Biochemist: How does a binder cover a mostly helical surface where small nonpolar side chains lie among charged ones? The target is an acyl-CoA dehydrogenase family protein from Gammaproteobacteria, possibly just one domain of it, and the binder is an 83-residue minibinder.

The target sequence is: ISAVSVGAAERMLDDALRYAVERKQFGQPIASFQLIQAMLADSKAEIYAAKCMVLDAARRRDQGENISTEASCSKMFATEMCGRVADRCVQIH

The starting binder is: SVLAEFRAKFIREQRKLRLSQSIINRLTRGFVRRAERKLRKVLRNYGGQEPEVLRKLMRMVVESTYFFYLDKAETEAEEIAAN

Computed backbone of the complex, before any changes:
Amino acid sequence: ISAVSVGAAERMLDDALRYAVERKQFGQPIASFQLIQAMLADSKAEIYAAKCMVLDAARRRDQGENISTEASCSKMFATEMCGRVADRCVQIH
Amino acid sequence: SVLAEFRAKFIREQRKLRLSQSIINRLTRGFVRRAERKLRKVLRNYGGQEPEVLRKLMRMVVESTYFFYLDKAETEAEEIAAN
């Protein structure tokens, strides 16, 4: 579930970025506006953090560690992050 | 409809987790209520968009809500298995 949520968030962010670069307001792409840039940056940062958590949990499991807590944290963060990214992507449109 | 698609998918996933029908009903109601709330916002704020854009936005909010509730369902199953 964590990896699937990260993948969905990445797809949504890629779509929002493409829209922001192509859509113009006031003679310039909306990606040039500070509010839009902040939403894109926040989403990118959170996706990166979720990927790191997923990879770290997987590495620990491969090493034989008990990762029950790490897995639970990764699931919670990734699924909640996916919702935040979705909300921002809607706002960017 | 995208909500009907994900509602059916959510019920199937809960059955794979072997959750009771009582739990499935409760979690599915929660999922639908939250997804409908977000869909009403999308329609209110973006109802004038091109149909393809509107469908994309609707799918974004439904799919992200689905993942949120799937996590809840897995947590319920884990708690039951812990006993």
């Amino acid at each position: 579930i964590s990896a699937v949520s990260v993948g969905a968030a990445e797809r949504m962010l890629d779509d929002a970025l493409r829209y922001a670069v192509e859509r113009k307001q006031f003679g310039q792409p909306i990606a040039s506006f500070q509010l839009i840039q902040a939403m894109l940056a926040d989403s990118k940062a959170e996706i990166y953090a979720a990927k790191c958590m997923v990879l770290d949990a997987a590495r620990r499991r491969d090493q034989g560690e008990n990762i029950s807590t790490e897995a639970s944290c990764s699931k919670m963060f990734a699924t909640e992050m996916c919702g935040r990214v979705a909300d921002r992507c809607v706002q960017i449109h | 409809s995208v909500l009907a698609e994900f509602r059916a998918k959510f019920i199937r996933e809960q059955r794979k987790l072997r959750l009771s029908q009582s739990i499935i009903n409760r979690l599915t109601r929660g999922f639908v209520r939250r997804a409908e709330r977000k869909l009403r916002k999308v329609l209110r704020n973006y109802g004038g968009q091109e149909p393809e854009v509107l469908r994309k936005l609707m799918r974004m909010v439904v799919e992200s809500t689905y993942f949120f509730y799937l996590d809840k369902a897995e947590t319920e199953a884990e708690e039951i298995a812990a006993n």

Structural biologist: It has to bury nonpolar surface without leaving charges stranded away from water. Here the binder's third helix supplies most of the contacts, and its second helix adds others. All structures and binding outcomes here are computed predictions, and none comes from an assay. Each variant is made from, and compared with, the best design so far, called the reference.

Biochemist: What does Phe68→Lys do, in the binder's third helix?

Structural biologist: It is predicted to be tolerated, with binding about the same. Phe68 rests against the target's Glu80, whereas lysine only grazes Glu80 and Thr79 and forms no salt bridge. The ring appears dispensable, but the starting design remains the reference.

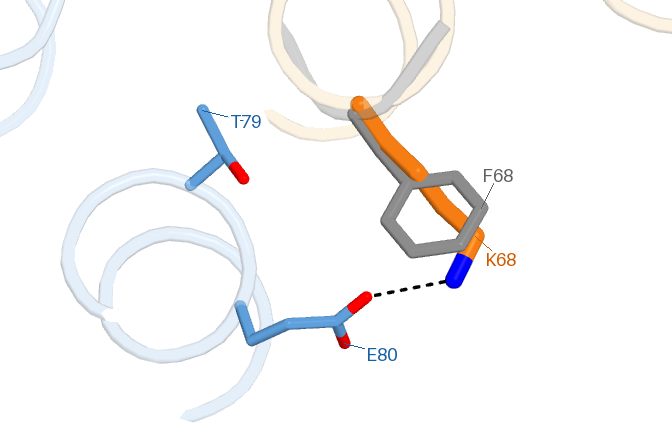
Phe68→Lys beside target Thr79 and Glu80, with the old side chain gray, the new one orange and target residues blue. Here and below, any dashes link polar atoms that lie close in one sampled model; the description keeps to bonds found in a majority of the models.

Biochemist: And Asp71→Ala, a turn further along?

Structural biologist: That is a large predicted gain. Both side chains lie against the target's Lys75 and Thr79, but aspartate makes no salt bridge there, so alanine probably spares the cost of burying a charge. It also suits a helix. Elsewhere, binder Phe67 reaches target Ile1 and binder Thr75 gains a hydrogen bond to target Lys75, while binder Glu63 loses its salt bridge to target Arg11. This variant becomes the reference.

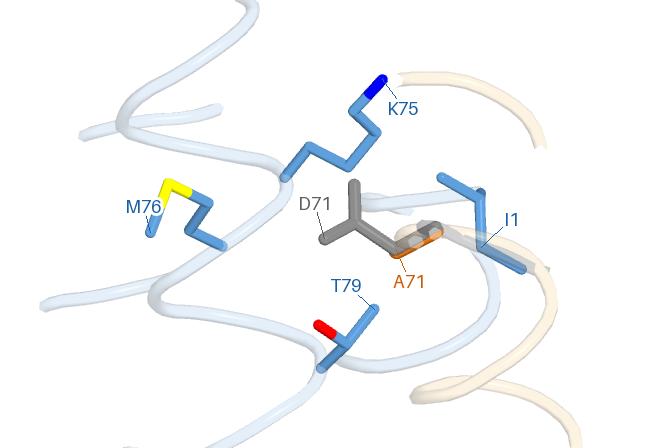
Asp71→Ala with target Ile1, Lys75, Met76 and Thr79.

Biochemist: What about Val61→Ser, in the same helix?

Structural biologist: Predicted binding is weaker. Valine only brushes the target's Asp87 and Val90, and serine keeps a faint contact with Val90. Such marginal contacts hardly explain the loss, and valine stays.

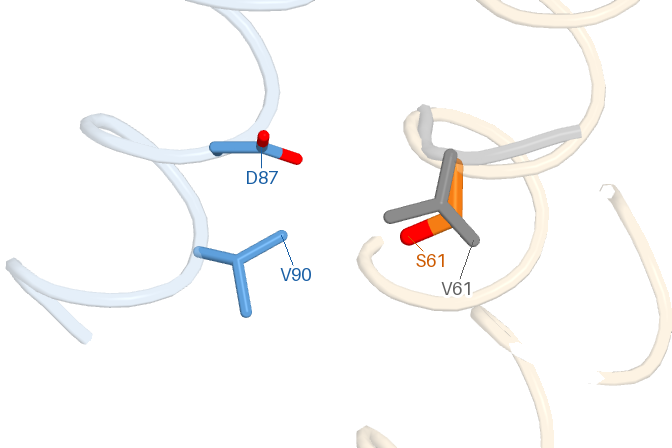
Val61→Ser near target Asp87 and Val90.

Biochemist: How does Lys56→Ser fare, earlier in that helix?

Structural biologist: It is predicted to weaken binding greatly. Lys56 lies along the target's Asp15 and His93, forming a salt bridge with the first and a hydrogen bond with the second. Serine scarcely reaches Asp15, and binder Phe67 also loses target Ile1. Both length and charge seem useful here, so lysine is kept.

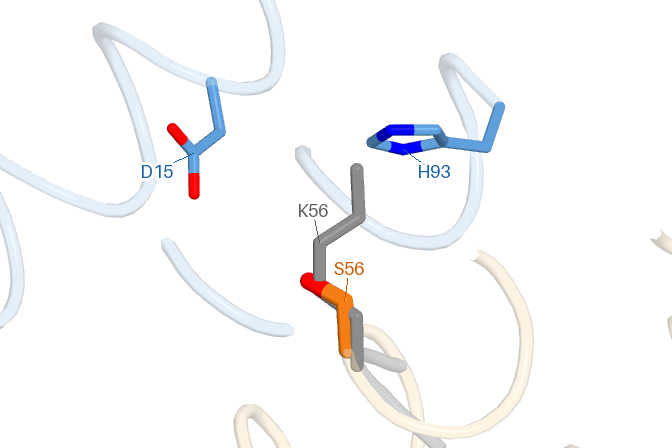
Lys56→Ser with target Asp15 and His93.

Biochemist: In the binder's second helix, what comes of Lys38→Arg?

Structural biologist: This variant is predicted to bind more tightly. Arginine preserves the salt bridge to the target's Asp87 and adds a hydrogen bond to the backbone of target Gly83. Its broad guanidinium group has several hydrogen-bond donors, which plausibly lets it serve both partners. Arg38 joins Ala71 in the reference.

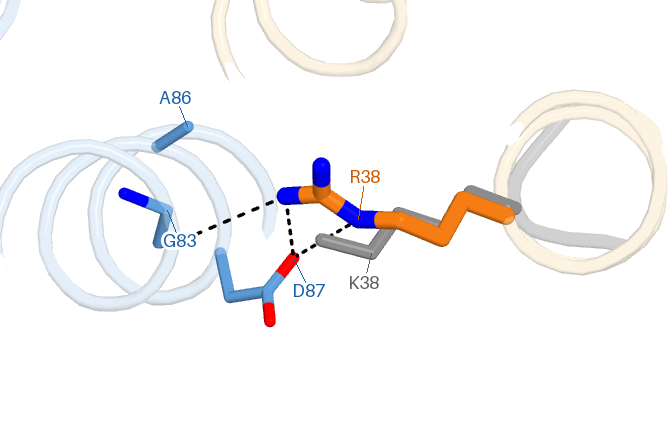
Lys38→Arg beside target Gly83, Ala86 and Asp87.

Biochemist: Back in the third helix, what does Lys56→Asn do?

Structural biologist: It gives a predicted loss. Asparagine hydrogen-bonds to the target's Asp15, but gives up the salt bridge and the contacts with target His93. That remaining bond may be why the loss is milder than with serine, although the two swaps have different references. Lysine stays.

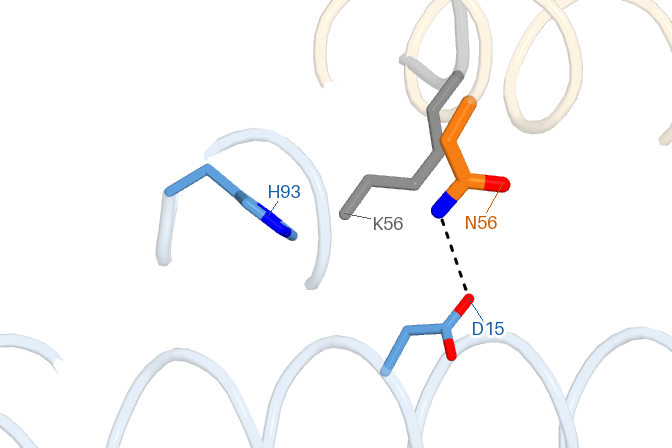
Lys56→Asn with target Asp15 and His93.

Biochemist: And Val61→Ala?

Structural biologist: Predicted binding is much weaker, so the swap is dropped. Valine's light touch on the target's Asp87 and Val90 disappears, and alanine has no consistent partner. That seems too little to explain so large an effect. Since serine also loses, valine's branched, nonpolar bulk may support the binder's own packing, but that is an inference.

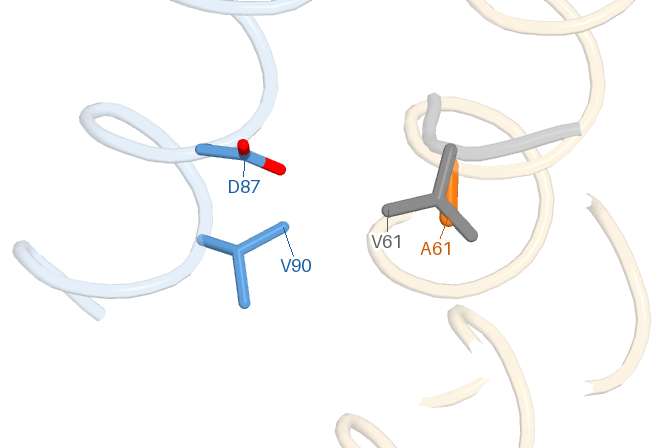
Val61→Ala near target Asp87 and Val90.

Biochemist: What happens with Ala71→Gly?

Structural biologist: It is predicted to weaken binding. Alanine sits against the target's Lys75 and Thr79, while glycine merely skims Lys75 and Ile1. Binder Glu63 regains its bridge to target Arg11, but binder Tyr46 loses target His93, and binder Phe67 loses target Ser5 and Cys82. The methyl group probably both fills space and steadies the helix, and it is retained.

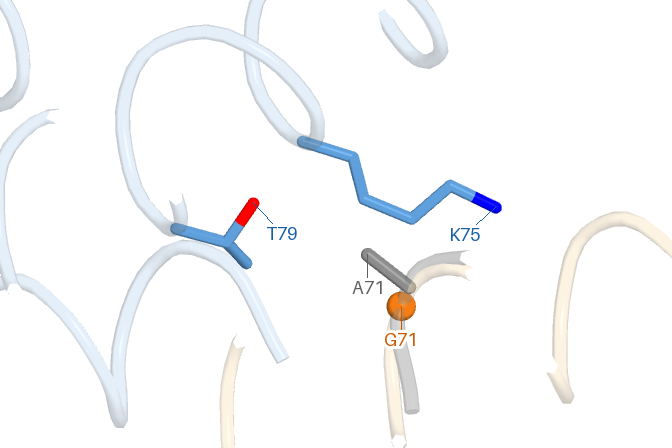
Ala71→Gly beside target Lys75 and Thr79.

Biochemist: How about Ala71→Tyr at the same spot?

Structural biologist: That variant is predicted to bind more weakly too. Tyrosine still meets the target's Lys75 and Thr79 and adds Met76, and binder Glu63 again pairs with target Arg11. However, the two contacts that arrived with alanine vanish: binder Phe67 with target Ile1, and binder Thr75 with target Lys75. The ring may prop the helix away from the surface. Ala71 stays.

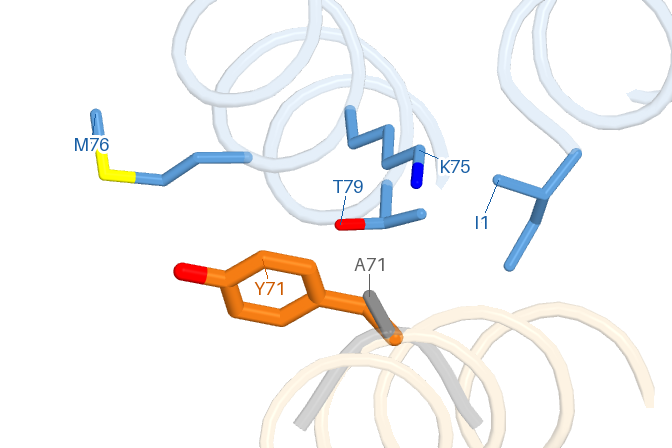
Ala71→Tyr with target Ile1, Lys75, Met76 and Thr79.

Biochemist: What does Leu57→Arg do, also in the third helix?

Structural biologist: It is predicted to be severely damaging. Leucine nestles against the target's Val90 and His93. With arginine the binder cannot be placed reliably, so its contacts are unknown. A charge is probably a poor match for a spot that covers valine, and the reference keeps leucine.

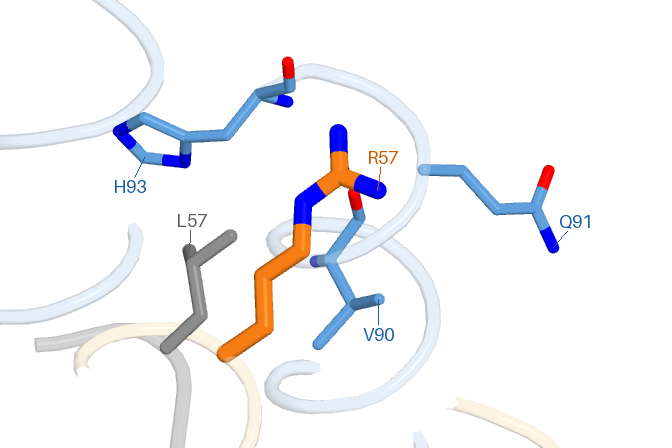
Leu57→Arg near target Val90, Gln91 and His93.

Biochemist: And Phe67→Leu, further along that helix?

Structural biologist: Predicted binding is essentially unchanged. Phenylalanine spreads over the target's Ile1, Val4, Ser5, Ala8, Thr79 and Cys82, whereas leucine retains only Ser5. The salt bridge from binder Glu63 to target Arg11 returns and may compensate, but the contacts do not really explain this tolerance. The reference keeps Phe67.

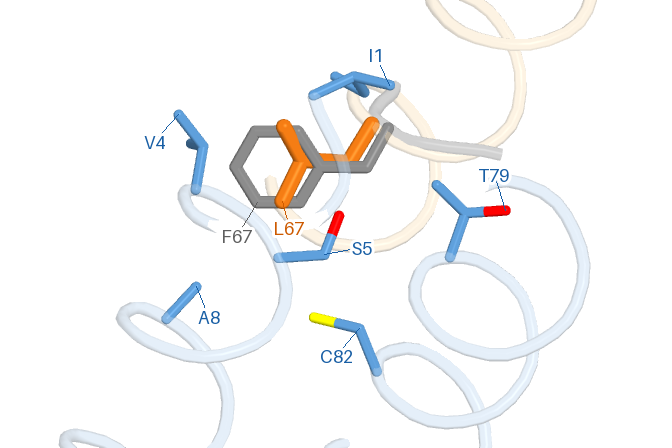
Phe67→Leu among target Ile1, Val4, Ser5, Ala8, Thr79 and Cys82.

Biochemist: What is the effect of Met60→Lys, on the same helix?

Structural biologist: A large predicted loss. Methionine lies against the target's Met12 and Cys89, a nonpolar, sulfur-containing patch. The lysine variant has no dependable bound arrangement. Although lysine is similarly long and flexible, its charged tip is probably costly to bury there, so methionine remains.

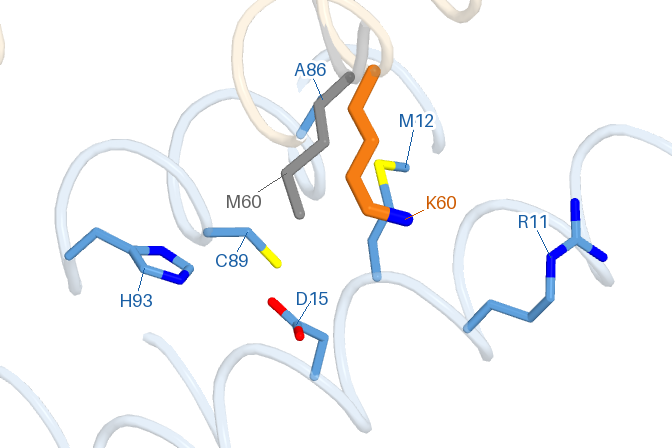
Lys60 from Met60→Lys, overlaid on the reference pose, with target Arg11, Met12, Asp15, Ala86, Cys89 and His93.

Biochemist: Returning to the second helix, what about Arg38→Leu?

Structural biologist: It is predicted to bind far more weakly, and how it would sit on the target is uncertain. Leucine's side chain can provide neither the salt bridge to target Asp87 nor the hydrogen bond to target Gly83. Taken with the lysine comparison, this suggests a need for a positively charged hydrogen-bond donor. Arg38 is kept.

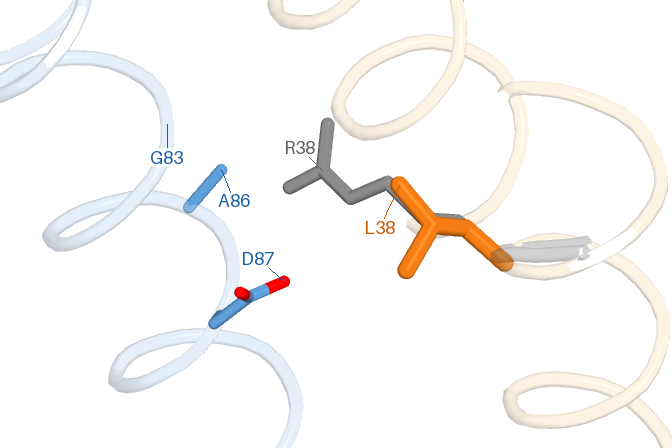
Arg38→Leu, overlaid on the reference pose, with target Gly83, Ala86 and Asp87.

Biochemist: How does Met60→Gly compare with the reference?

Structural biologist: Predicted binding is much weaker, with no trustworthy placement of the binder. Glycine has no side chain to cover the target's Met12 and Cys89, and it tends to loosen helices. Together, glycine and lysine suggest that this position needs bulk that is also nonpolar. Methionine stays.

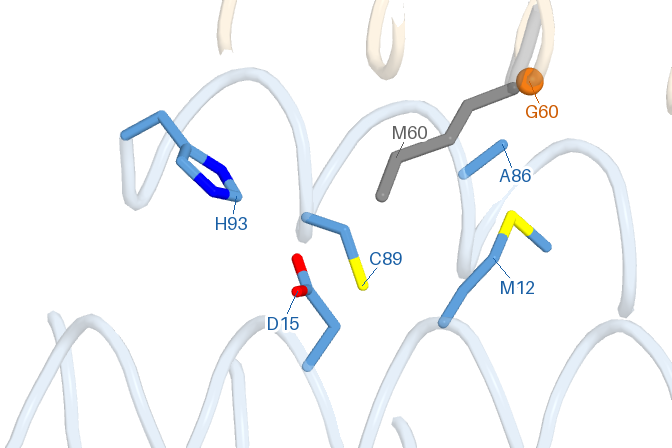
Met60→Gly, overlaid on the reference pose, with target Met12, Asp15, Ala86, Cys89 and His93.

Biochemist: One helical turn along, what does Ser64→Leu do?

Structural biologist: It is predicted to weaken binding sharply. Serine fits against the target's Cys82, and the leucine variant yields no convincing complex. The helices probably approach too closely here for a larger side chain, even a nonpolar one, so serine is retained.

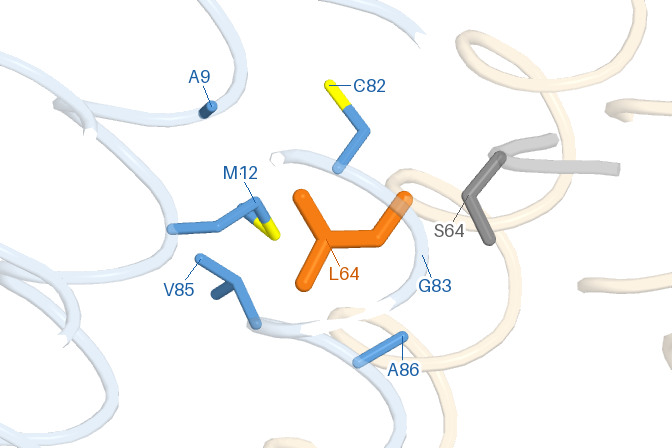
Ser64→Leu with target Ala9, Met12, Cys82, Gly83, Val85 and Ala86.

Biochemist: And Ser64→Tyr?

Structural biologist: Another large predicted loss, again without a reliable structure from which to read contacts. Tyrosine has a hydroxyl like serine, but carries it on a big ring. Crowding near the target's Cys82 would account for both swaps. The reference is unchanged.

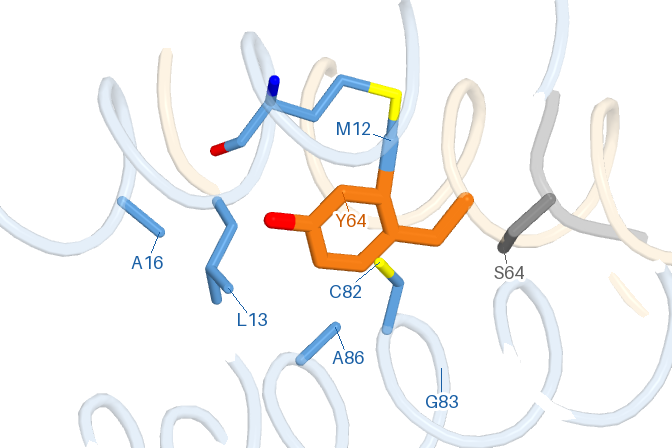
Ser64→Tyr with target Met12, Leu13, Ala16, Cys82, Gly83 and Ala86.

Biochemist: Toward the end of the third helix, what comes of Glu78→Phe?

Structural biologist: It is predicted to be damaging. Glutamate forms a salt bridge with the target's Lys75, while phenylalanine finds no lasting contact. Binder Glu74 loses its own bridge to that lysine as well, so the two acids may secure this end of the helix together. Glu78 stays.

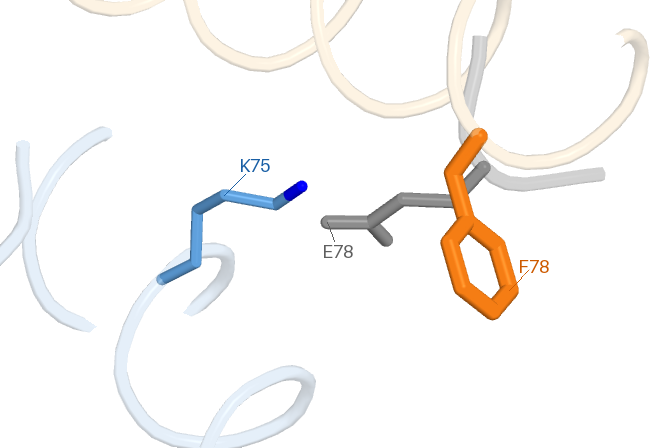
Glu78→Phe near target Lys75.

Biochemist: What does Tyr46→His do, in the second helix?

Structural biologist: It is predicted to strengthen binding. Like tyrosine, histidine leans on the target's Val90 and His93 and hydrogen-bonds to the Val90 backbone. It gives up a bond to the backbone of target Gln91, while Gln49, in a binder loop, gains one to the backbone of target His93. The smaller ring may let that loop settle closer. His46 enters the reference.

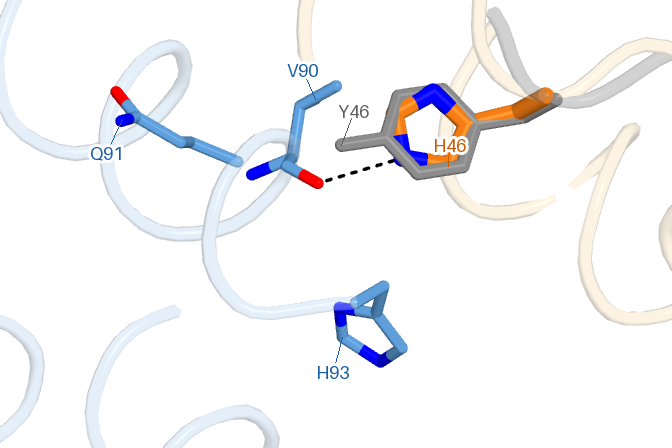
Tyr46→His beside target Val90, Gln91 and His93.

Biochemist: Which design comes out best overall?

Structural biologist: The one combining Asp71→Ala, Lys38→Arg and Tyr46→His. It is predicted to bind far more tightly than the starting design, and its interface is modelled with confidence.

Its sequence is: SVLAEFRAKFIREQRKLRLSQSIINRLTRGFVRRAERRLRKVLRNHGGQEPEVLRKLMRMVVESTYFFYLAKAETEAEEIAAN

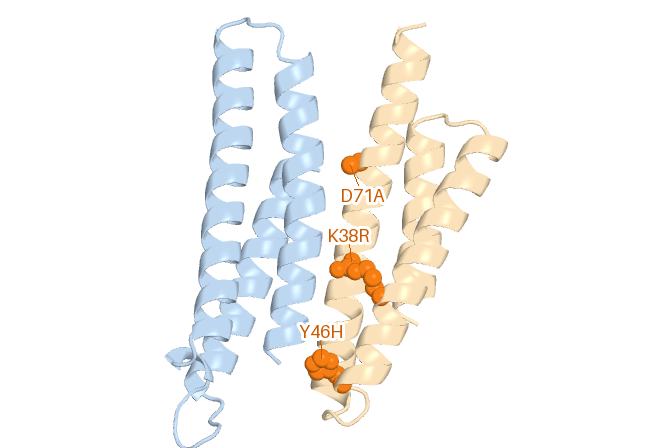
The whole final complex, with the target pale blue, the binder pale orange, and the changed side chains Arg38, His46 and Ala71 as orange spheres.

Biochemist: So what does this target want from a binder?

Structural biologist: The predictions favor a nonpolar center flanked by matched charges. In the center, binder Leu57 covers target Val90 and His93, and binder Met60 covers target Met12 and Cys89. Valine is preferred at binder position 61 despite little direct contact. Small side chains are favored where the third helix seems to pass closest: serine at 64 and alanine at 71.

Around that center, they favor long, positive side chains facing the target's acids, with binder Arg38 at Asp87 and binder Lys56 at Asp15. The binder's Glu74 and Glu78 face the target's Lys75. At binder position 46, a compact ring that can hydrogen-bond to the target's backbone is preferred. Binder positions 67 and 68 each tolerate the one swap tried, so a broad contact need not be an essential one.

As for what to avoid in the binder, the predictions argue against positive charge at 57 or 60, bulk at 64, and aspartate or a large ring at 71. They also disfavor glycine at 60 or 71, a smaller residue at 61, and uncharged replacements for the salt-bridging residues at 38, 56 and 78.